Student: Which surface of the target does this antibody Fv cover?

Tutor: It covers a short helix on a flavodoxin family protein from Megasphaera, along with the flanking loops and parts of the neighbouring strands. The patch mixes charged and hydrophobic side chains.

Student: Here is the target sequence: MNAIVVYSSQTGRTKQIAQAVVSGLPEGTPCVSVDEMPKDLSGYDCVFVGFWSDKDQADPKGQEALRQIKNDNVAVFCNPS

And here is the starting binder, with its heavy chain (HC) and light chain (LC) variable domains: VH: QVQLVQSGAEVKKPGESVKVSCKASGYSLTHAFVHWVRQAPGQGLEWMGWIHIKVNLIQYNEKFKGRVTITADKSTSTAYMELSSLRSEDTAVYYCARDTIEDIYWGQGTTVTVSS VL: DIQMTQSPSSLSASVGDRVTITCKASQNIDSYLAWYQQKPGKAPKLLISSASNLGSGVPSRFSGSGSGTDFTLTISSLQPEDFATYFCQQFYSAPNTFGQGTKVEIK

Predicted starting complex, target first:
């Protein structure tokens, strides 16, 4: 499985969750912020997207990442505030 | 060319519900945010919520919480918006809009008339 | 909720005029702002995304600028097909509110 983890984080909490997600994935799996996300994700089998939210409100950078992702296998994780 | 096709016009009485569908022609909605927006006669636009079908995330305008339900059918690439406990002030044109990084495309609109 | 206030609410202009419409957000929305054009009986059409990015097939006489709280849509030389109502919308925080609209009418 060739995966990438992409996260949007303001306080660092979502980044910590993203790092925990990566620890359960193959060694060398990229873990990047939305600002560092590659423009072309077609080489990945699975994309994990992390964002922070308040009462189901995904943050705007997390939404921006989801707009760009066209992979068949996409999973989300969130850090409620 | 993206084309969103919405279900036909509806006439309802107060207290009833309406369910509007939105299907992309030649396109999948699964990787897009699908927004629902309404416009009362002669008025501005009012955002009701969105769904991201692939990951099943939903966001509502809290103004409609308890009355609006946004759903989707992945197998038919169709989004739905149901508004319950209708009142005369819910008379509007209801739009869906497909939101991706490349563009935002709108459906043709569905007129819902609520009259006693 | 983030309020989006457009100015002016309406204006009259002639073909060839430069038209400027402003949109002010009640709090910072970075560049998460879109502009739409709407003609009577029609769905809105995207003009500008992310405050300044021209939508697909949109004429270059349309431009958007601004970030934070103050945003501007400019039509450099108004054409007959540009008489319409224009809306801004923020995508920063739900509810994704619209401005009240600016009607551009022929003088």
């Amino acid at each position: 499985m060739n995966a990438i983890v992409v996260y949007s984080s303001q306080t660092g909490r979502t980044k910590q969750i993203a790092q925990a997600v990566v620890s359960g994935l193959p060694e060398g799996t990229p873990c990047v912020s939305v600002d560092e996300m590659p423009k072309d994700l077609s080489g990945y089998d699975c994309v994990f997207v992390g964002f922070w939210s308040d009462k189901d409100q995904a943050d705007p950078k997390g939404q921006e990442a989801l707009r760009q992702i066209k992979n068949d296998n996409v999973a989300v994780f969130c850090n409620p505030s | 060319q993206v084309q969103l096709v919405q279900s036909g016009a509806e006439v309802k009485k107060p207290g009833e519900s309406v369910k509007v569908s939105c299907k992309a022609s030649g396109y999948s909605l699964t990787h897009a945010f699908v927004h629902w927006v309404r416009q009362a006669p002669g008025q501005g636009l009012e955002w009701m919520g969105w769904i991201h079908i692939k990951v099943n995330l939903i966001q509502y305008n809290e103004k409609f919480k308890g009355r609006v339900t946004i759903t989707a059918d992945k197998s038919t690439s169709t989004a739905y918006m149901e508004l319950s406990s209708l009142r005369s002030e819910d008379t509007a044109v209801y739009y869906c809009a497909r939101d991706t990084i490349e563009d935002i495309y709108w459906g043709q609109g569905t007129t819902v008339t609520v009259s006693s | 909720d983030i309020q989006m206030t457009q100015s002016p609410s309406s204006l009259s202009a002639s073909v060839g005029d430069r038209v400027t419409i402003t949109c002010k957000a009640s709090q910072n929305i970075d560049s998460y702002l879109a502009w739409y054009q709407q003609k009577p009986g029609k769905a809105p059409k995207l003009l500008i995304s992310s405050a300044s990015n021209l939508g697909s097939g949109v004429p270059s006489r349309f431009s958007g600028s601004g970030s934070g709280t103050d945003f501007t849509l400019t039509i450099s030389s108004l054409q007959p097909e540009d008489f319409a109502t224009y809306f801004c919308q923020q995508f920063y925080s739900a509810p994704n509110t619209f401005g009240q609209g600016t009607k551009v009418e022929i003088k």

How should I read the results?

Tutor: Every structure and outcome is a computer prediction, with no laboratory measurement behind it. Numbering runs sequentially along each chain, without an antibody numbering scheme. Each round is compared with the current lead, initially the starting design.

Student: The first mutation is T to I at position 30 in HC CDR1, where threonine has no stable contact with the target. What happens?

Tutor: Predicted binding is about unchanged, so the lead stays. Isoleucine finds no lasting partner either. HC K54 gains contact with target D72, while HC H31 loses a hydrogen bond to the backbone of target N71. Position 30 probably lies too far out to matter much.

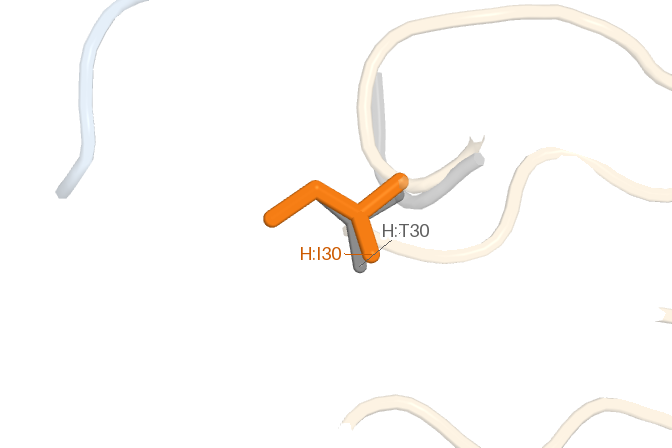
T to I at HC position 30, with the old side chain gray and the new one orange; target residues, blue in these close-ups, are too distant to appear. Throughout, dashed lines are the polar contacts of just the one model drawn; the text goes by what most predictions agree on, which may be fewer bonds.

Student: Next is H to S at position 52 in HC CDR2. The histidine only grazes target L66.

Tutor: That brings a large predicted loss, with no reliable placement of the binder. So faint a contact doesn't explain it. Perhaps the ring fills space or supports the loop in a way that the smaller serine cannot.

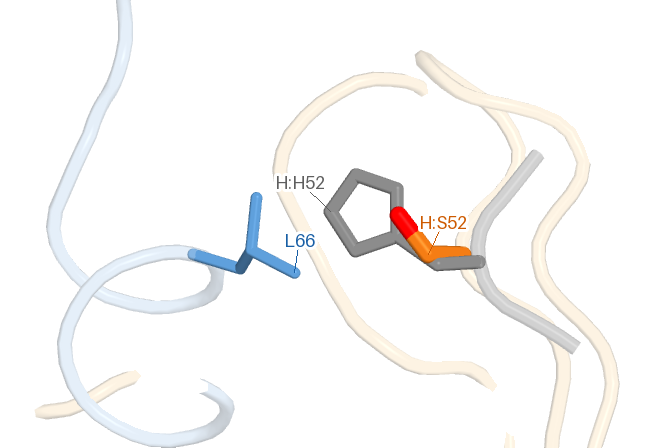
H to S at HC position 52, beside target L66.

Student: What about L to G at position 57 in the same loop? Leucine rests against target F51, on a strand.

Tutor: The variant is a poorer predicted binder. Glycine keeps no stable contact, and HC W50 and HC Q59 stop packing against target Q63 and Q57, respectively. Removing the side chain likely uncovers a hydrophobic spot and loosens the loop.

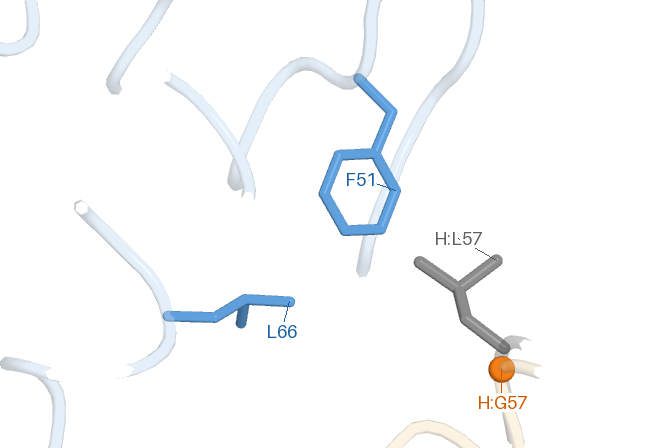
L to G at HC position 57, with target F51 and L66.

Student: In HC CDR3, threonine brushes target R67. How does T to E at position 100 fare?

Tutor: It is expected to hurt badly, and the binding pose becomes uncertain. A nearby arginine does not guarantee that an acid will fit. The longer, charged side chain may crowd a loop that already carries HC D99 and E102.

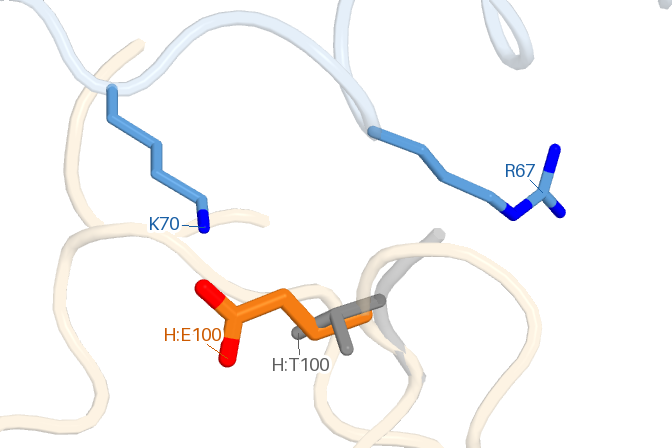
T to E at HC position 100, overlaid on the earlier pose, with target R67 and K70.

Student: This round combines F to H at position 33 and I to T at position 101, both on the HC. The phenylalanine lies against target Q63, L66 and R67, and the isoleucine against target R67 and Q68.

Tutor: Predicted binding is sharply reduced, and no dependable pose emerges. Both mutations put more polar side chains against the helix, plausibly weakening hydrophobic packing, but their effects can't be separated.

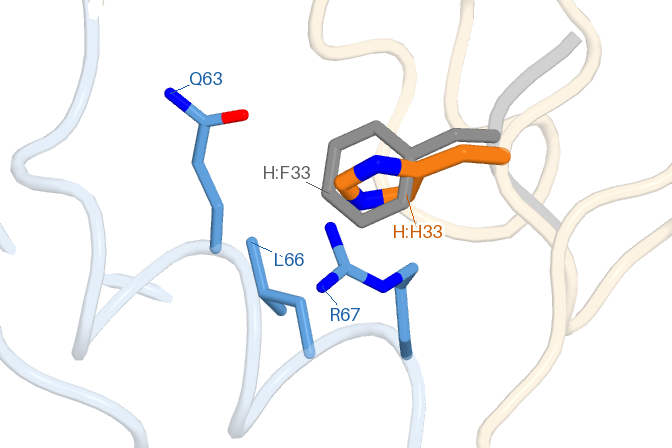
F to H at HC position 33, with target Q63, L66 and R67.

Student: And F to T at position 33 alone, replacing that same HC CDR1 ring on the helix?

Tutor: This is predicted to be very harmful, leaving the binder without a convincing position. Threonine is probably too small to span the target residues that phenylalanine covers.

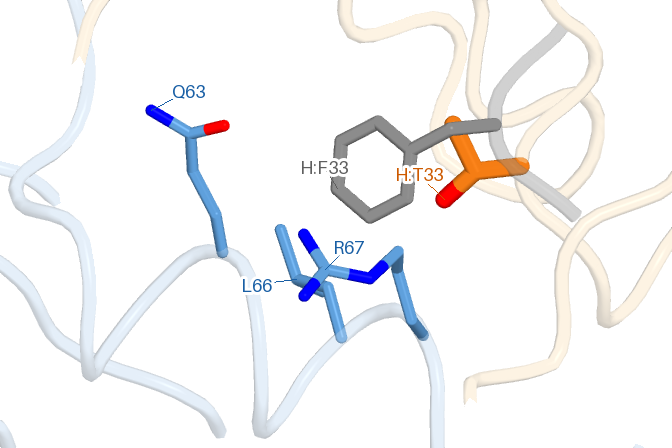
F to T at HC position 33, facing target Q63, L66 and R67.

Student: Then comes W to T at position 50 in HC CDR2, where tryptophan leans on target Q63.

Tutor: It is predicted to be harmless, though with no clear benefit, so tryptophan stays. Threonine makes no lasting contact. However, HC Q59 gains hydrogen bonds to target Q63 and the backbone of A58, and LC Y32 now packs against target E64, which may compensate.

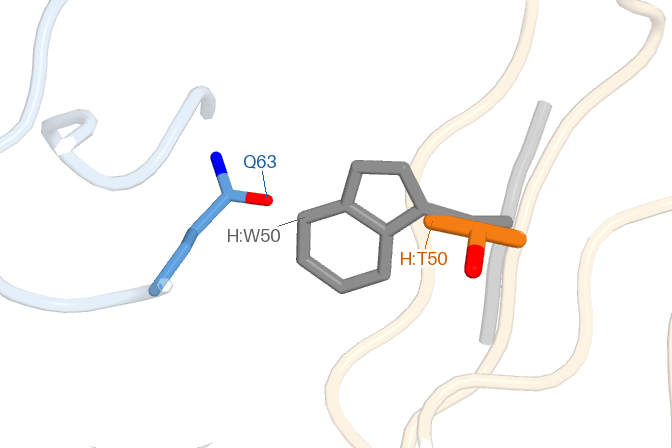
W to T at HC position 50, near target Q63.

Student: In LC CDR1, tyrosine sits against target P60 and hydrogen-bonds to target E64. What does Y to N at position 32 do?

Tutor: The result is a predicted loss. Asparagine holds neither contact, and a new one between HC K54 and target D72 doesn't make up for them. Tyrosine seems suited here because its ring can cover proline while its hydroxyl reaches the acid.

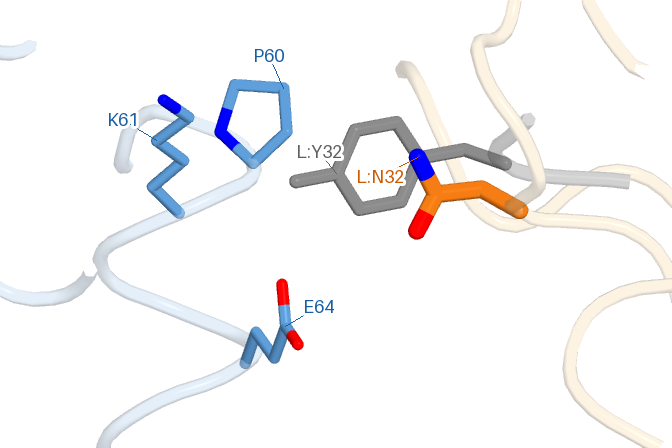
Y to N at HC-paired LC position 32, with target P60, K61 and E64.

Student: How about F to L at position 33 on the HC, again replacing the ring over target Q63, L66 and R67?

Tutor: It makes a much poorer predicted binder, with no trustworthy pose. Hydrophobicity alone appears insufficient. Together with the threonine and histidine variants, this suggests a need for a broad, flat, nonpolar ring, although histidine appears only alongside another mutation.

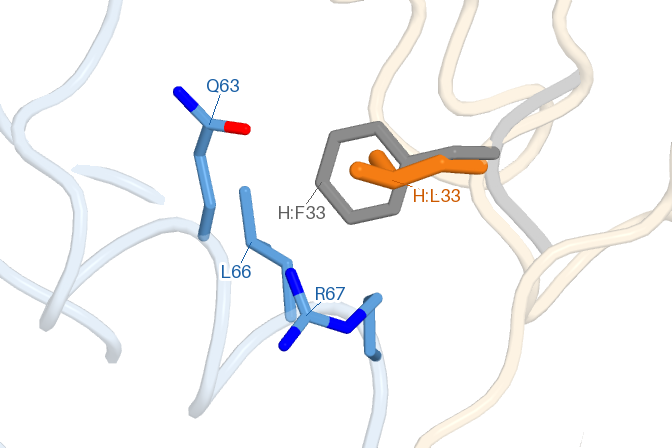
F to L at HC position 33, against target Q63, L66 and R67.

Student: Now the HC takes H to M at position 31 and K to Y at position 54. The histidine packs against target K70 and hydrogen-bonds to the backbone of K70 and N71. The lysine bonds to the backbone of target D72 and touches target V74.

Tutor: Together they give a large predicted loss, and the pose is unresolved. Methionine cannot replace histidine's hydrogen bonds, and tyrosine may be too bulky beside this target loop. Either or both could be responsible.

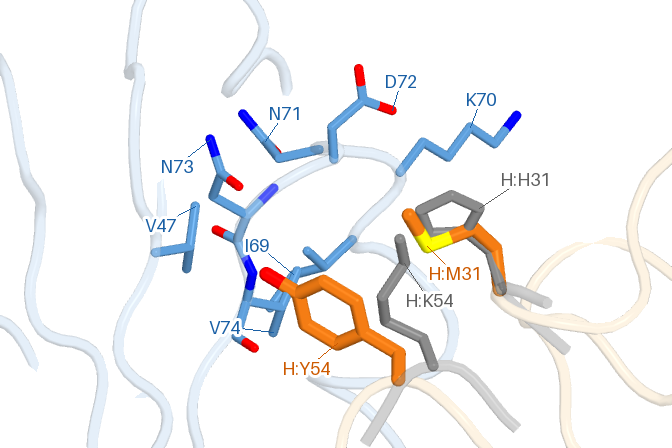
H to M at HC position 31 and K to Y at HC position 54, overlaid on the earlier pose, with target residues including K70, N71, D72 and V74.

Student: Another pair is K to L at position 54 on the HC and A to S at position 94 in LC CDR3. The lysine meets target D72 and V74 as before, and the alanine touches target Q57.

Tutor: Predicted binding is improved, and the current lead now carries both mutations. HC L54 packs against target D72 and V74. LC S94 still touches target Q57 and adds a hydrogen bond to it through its own backbone, while HC H31 gains one to target D72. Leucine plausibly suits the nonpolar valine, but neither mutation can take the credit alone.

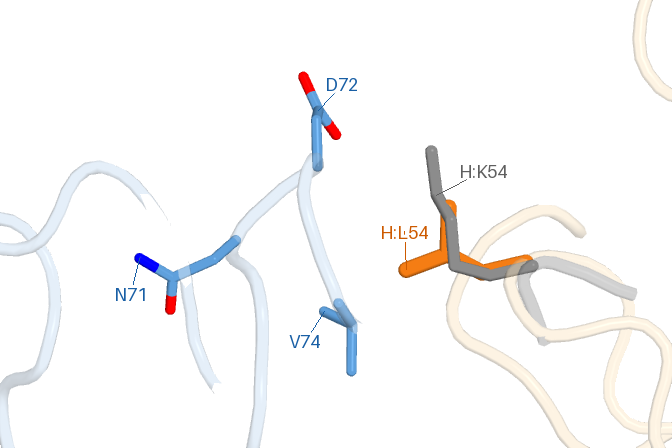
K to L at HC position 54, with target N71, D72 and V74.

Student: On that lead, what follows from F to M at position 91 in LC CDR3? The phenylalanine only skims target P60.

Tutor: A predicted gain, and methionine is carried forward. It just reaches target R67, while LC N96 loses a hydrogen bond to target Q57. These contacts don't account for the gain, though a flexible side chain might fit more easily between the loops.

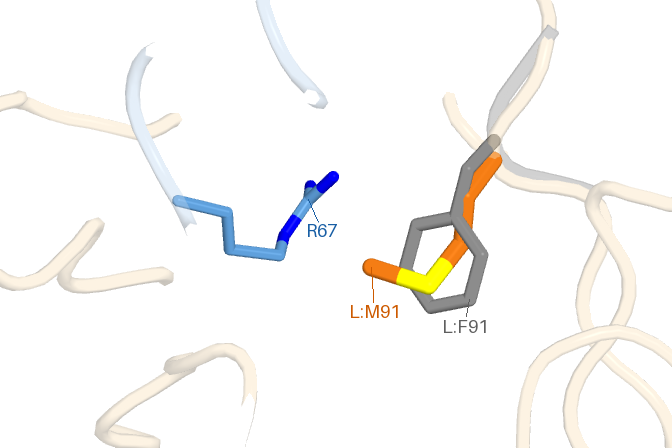
F to M at LC position 91, near target R67.

Student: What of D to R at position 99 in HC CDR3? Aspartate lies against target R67 and forms a salt bridge with it.

Tutor: The mutation is expected to hurt severely, and no credible pose remains. It swaps an acid for a long positive side chain facing another arginine, so repulsion and crowding are likely causes.

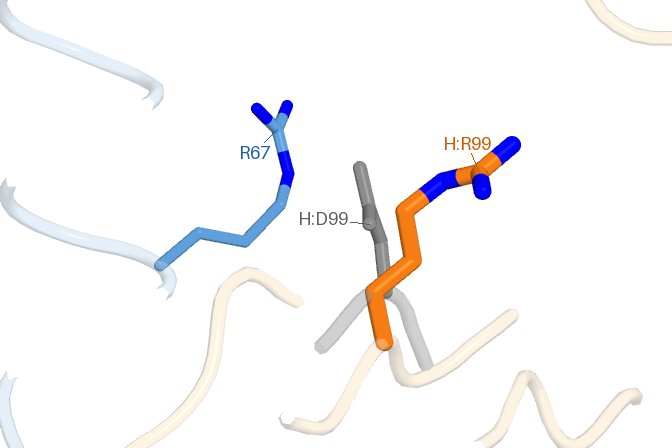
D to R at HC position 99, overlaid on the earlier pose, with target R67.

Student: And Q to T at position 59 in HC CDR2? In the current lead, glutamine packs against target Q57.

Tutor: This is predicted to be helpful, and it joins the lead. Threonine keeps that contact and hydrogen-bonds to the backbone of target D56. HC W50 now packs against and hydrogen-bonds to target Q57, and LC Y32 gains packing with target E64. A shorter polar side chain may let the target loop settle closer.

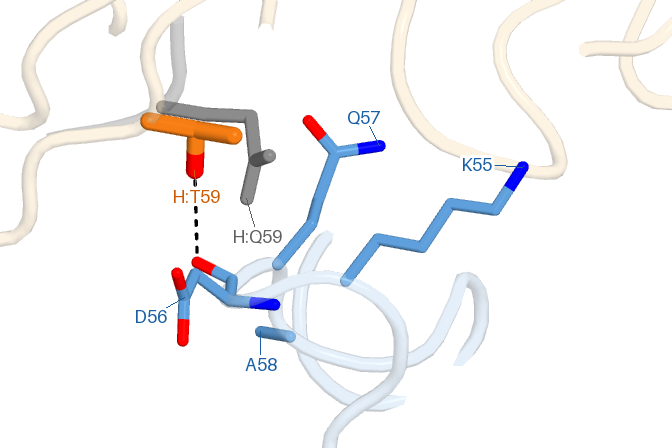
Q to T at HC position 59, with target K55, D56, Q57 and A58.

Student: This round pairs D to E at position 99 on the HC with N to H at position 96 on the LC. The aspartate forms its salt bridge with target R67, and in this lead the asparagine again hydrogen-bonds to target Q57.

Tutor: Predicted binding is greatly reduced, so neither is kept. Yet HC E99 retains the salt bridge and packs against target R67, and LC H96 still bonds to target Q57. The contacts offer no explanation. Either larger side chain might strain the fit.

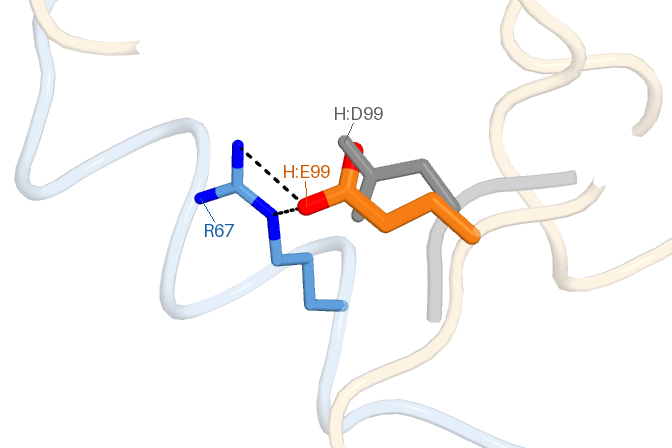
D to E at HC position 99, beside target R67.

Student: Which design is best overall?

Tutor: It is the one with HC L54 and T59 and LC M91 and S94, a far better predicted binder than the start, with a confidently modelled interface. Its sequence is: VH: QVQLVQSGAEVKKPGESVKVSCKASGYSLTHAFVHWVRQAPGQGLEWMGWIHILVNLITYNEKFKGRVTITADKSTSTAYMELSSLRSEDTAVYYCARDTIEDIYWGQGTTVTVSS VL: DIQMTQSPSSLSASVGDRVTITCKASQNIDSYLAWYQQKPGKAPKLLISSASNLGSGVPSRFSGSGSGTDFTLTISSLQPEDFATYFCQQMYSSPNTFGQGTKVEIK

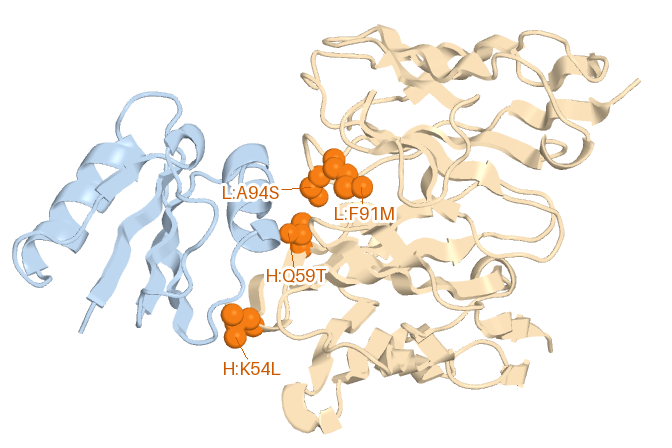
The final complex, with the target pale blue, the binder pale orange and the side chains that differ from the start as orange spheres.

Student: So what does this target want from a binder?

Tutor: On the target helix, the predictions favor phenylalanine at HC 33 across Q63, L66 and R67, histidine at HC 52 beside L66, and tyrosine at LC 32 over P60 and E64. They favor an acid at HC 99 facing R67, with aspartate the safest choice, next to threonine at HC 100.

On the strands, the best model places nonpolar side chains at HC 54, 55 and 57 against target V74, V76 and F51. Around target D56 and Q57 it uses compact polar residues at HC 59 and LC 94 and 96. HC H31 and E102 engage target K70, and methionine is preferred to phenylalanine at LC 91.

The predictions argue against shrinking HC 33, 52 or 57 or LC 32, placing a positive charge opposite target R67, or adding an acid at HC 100.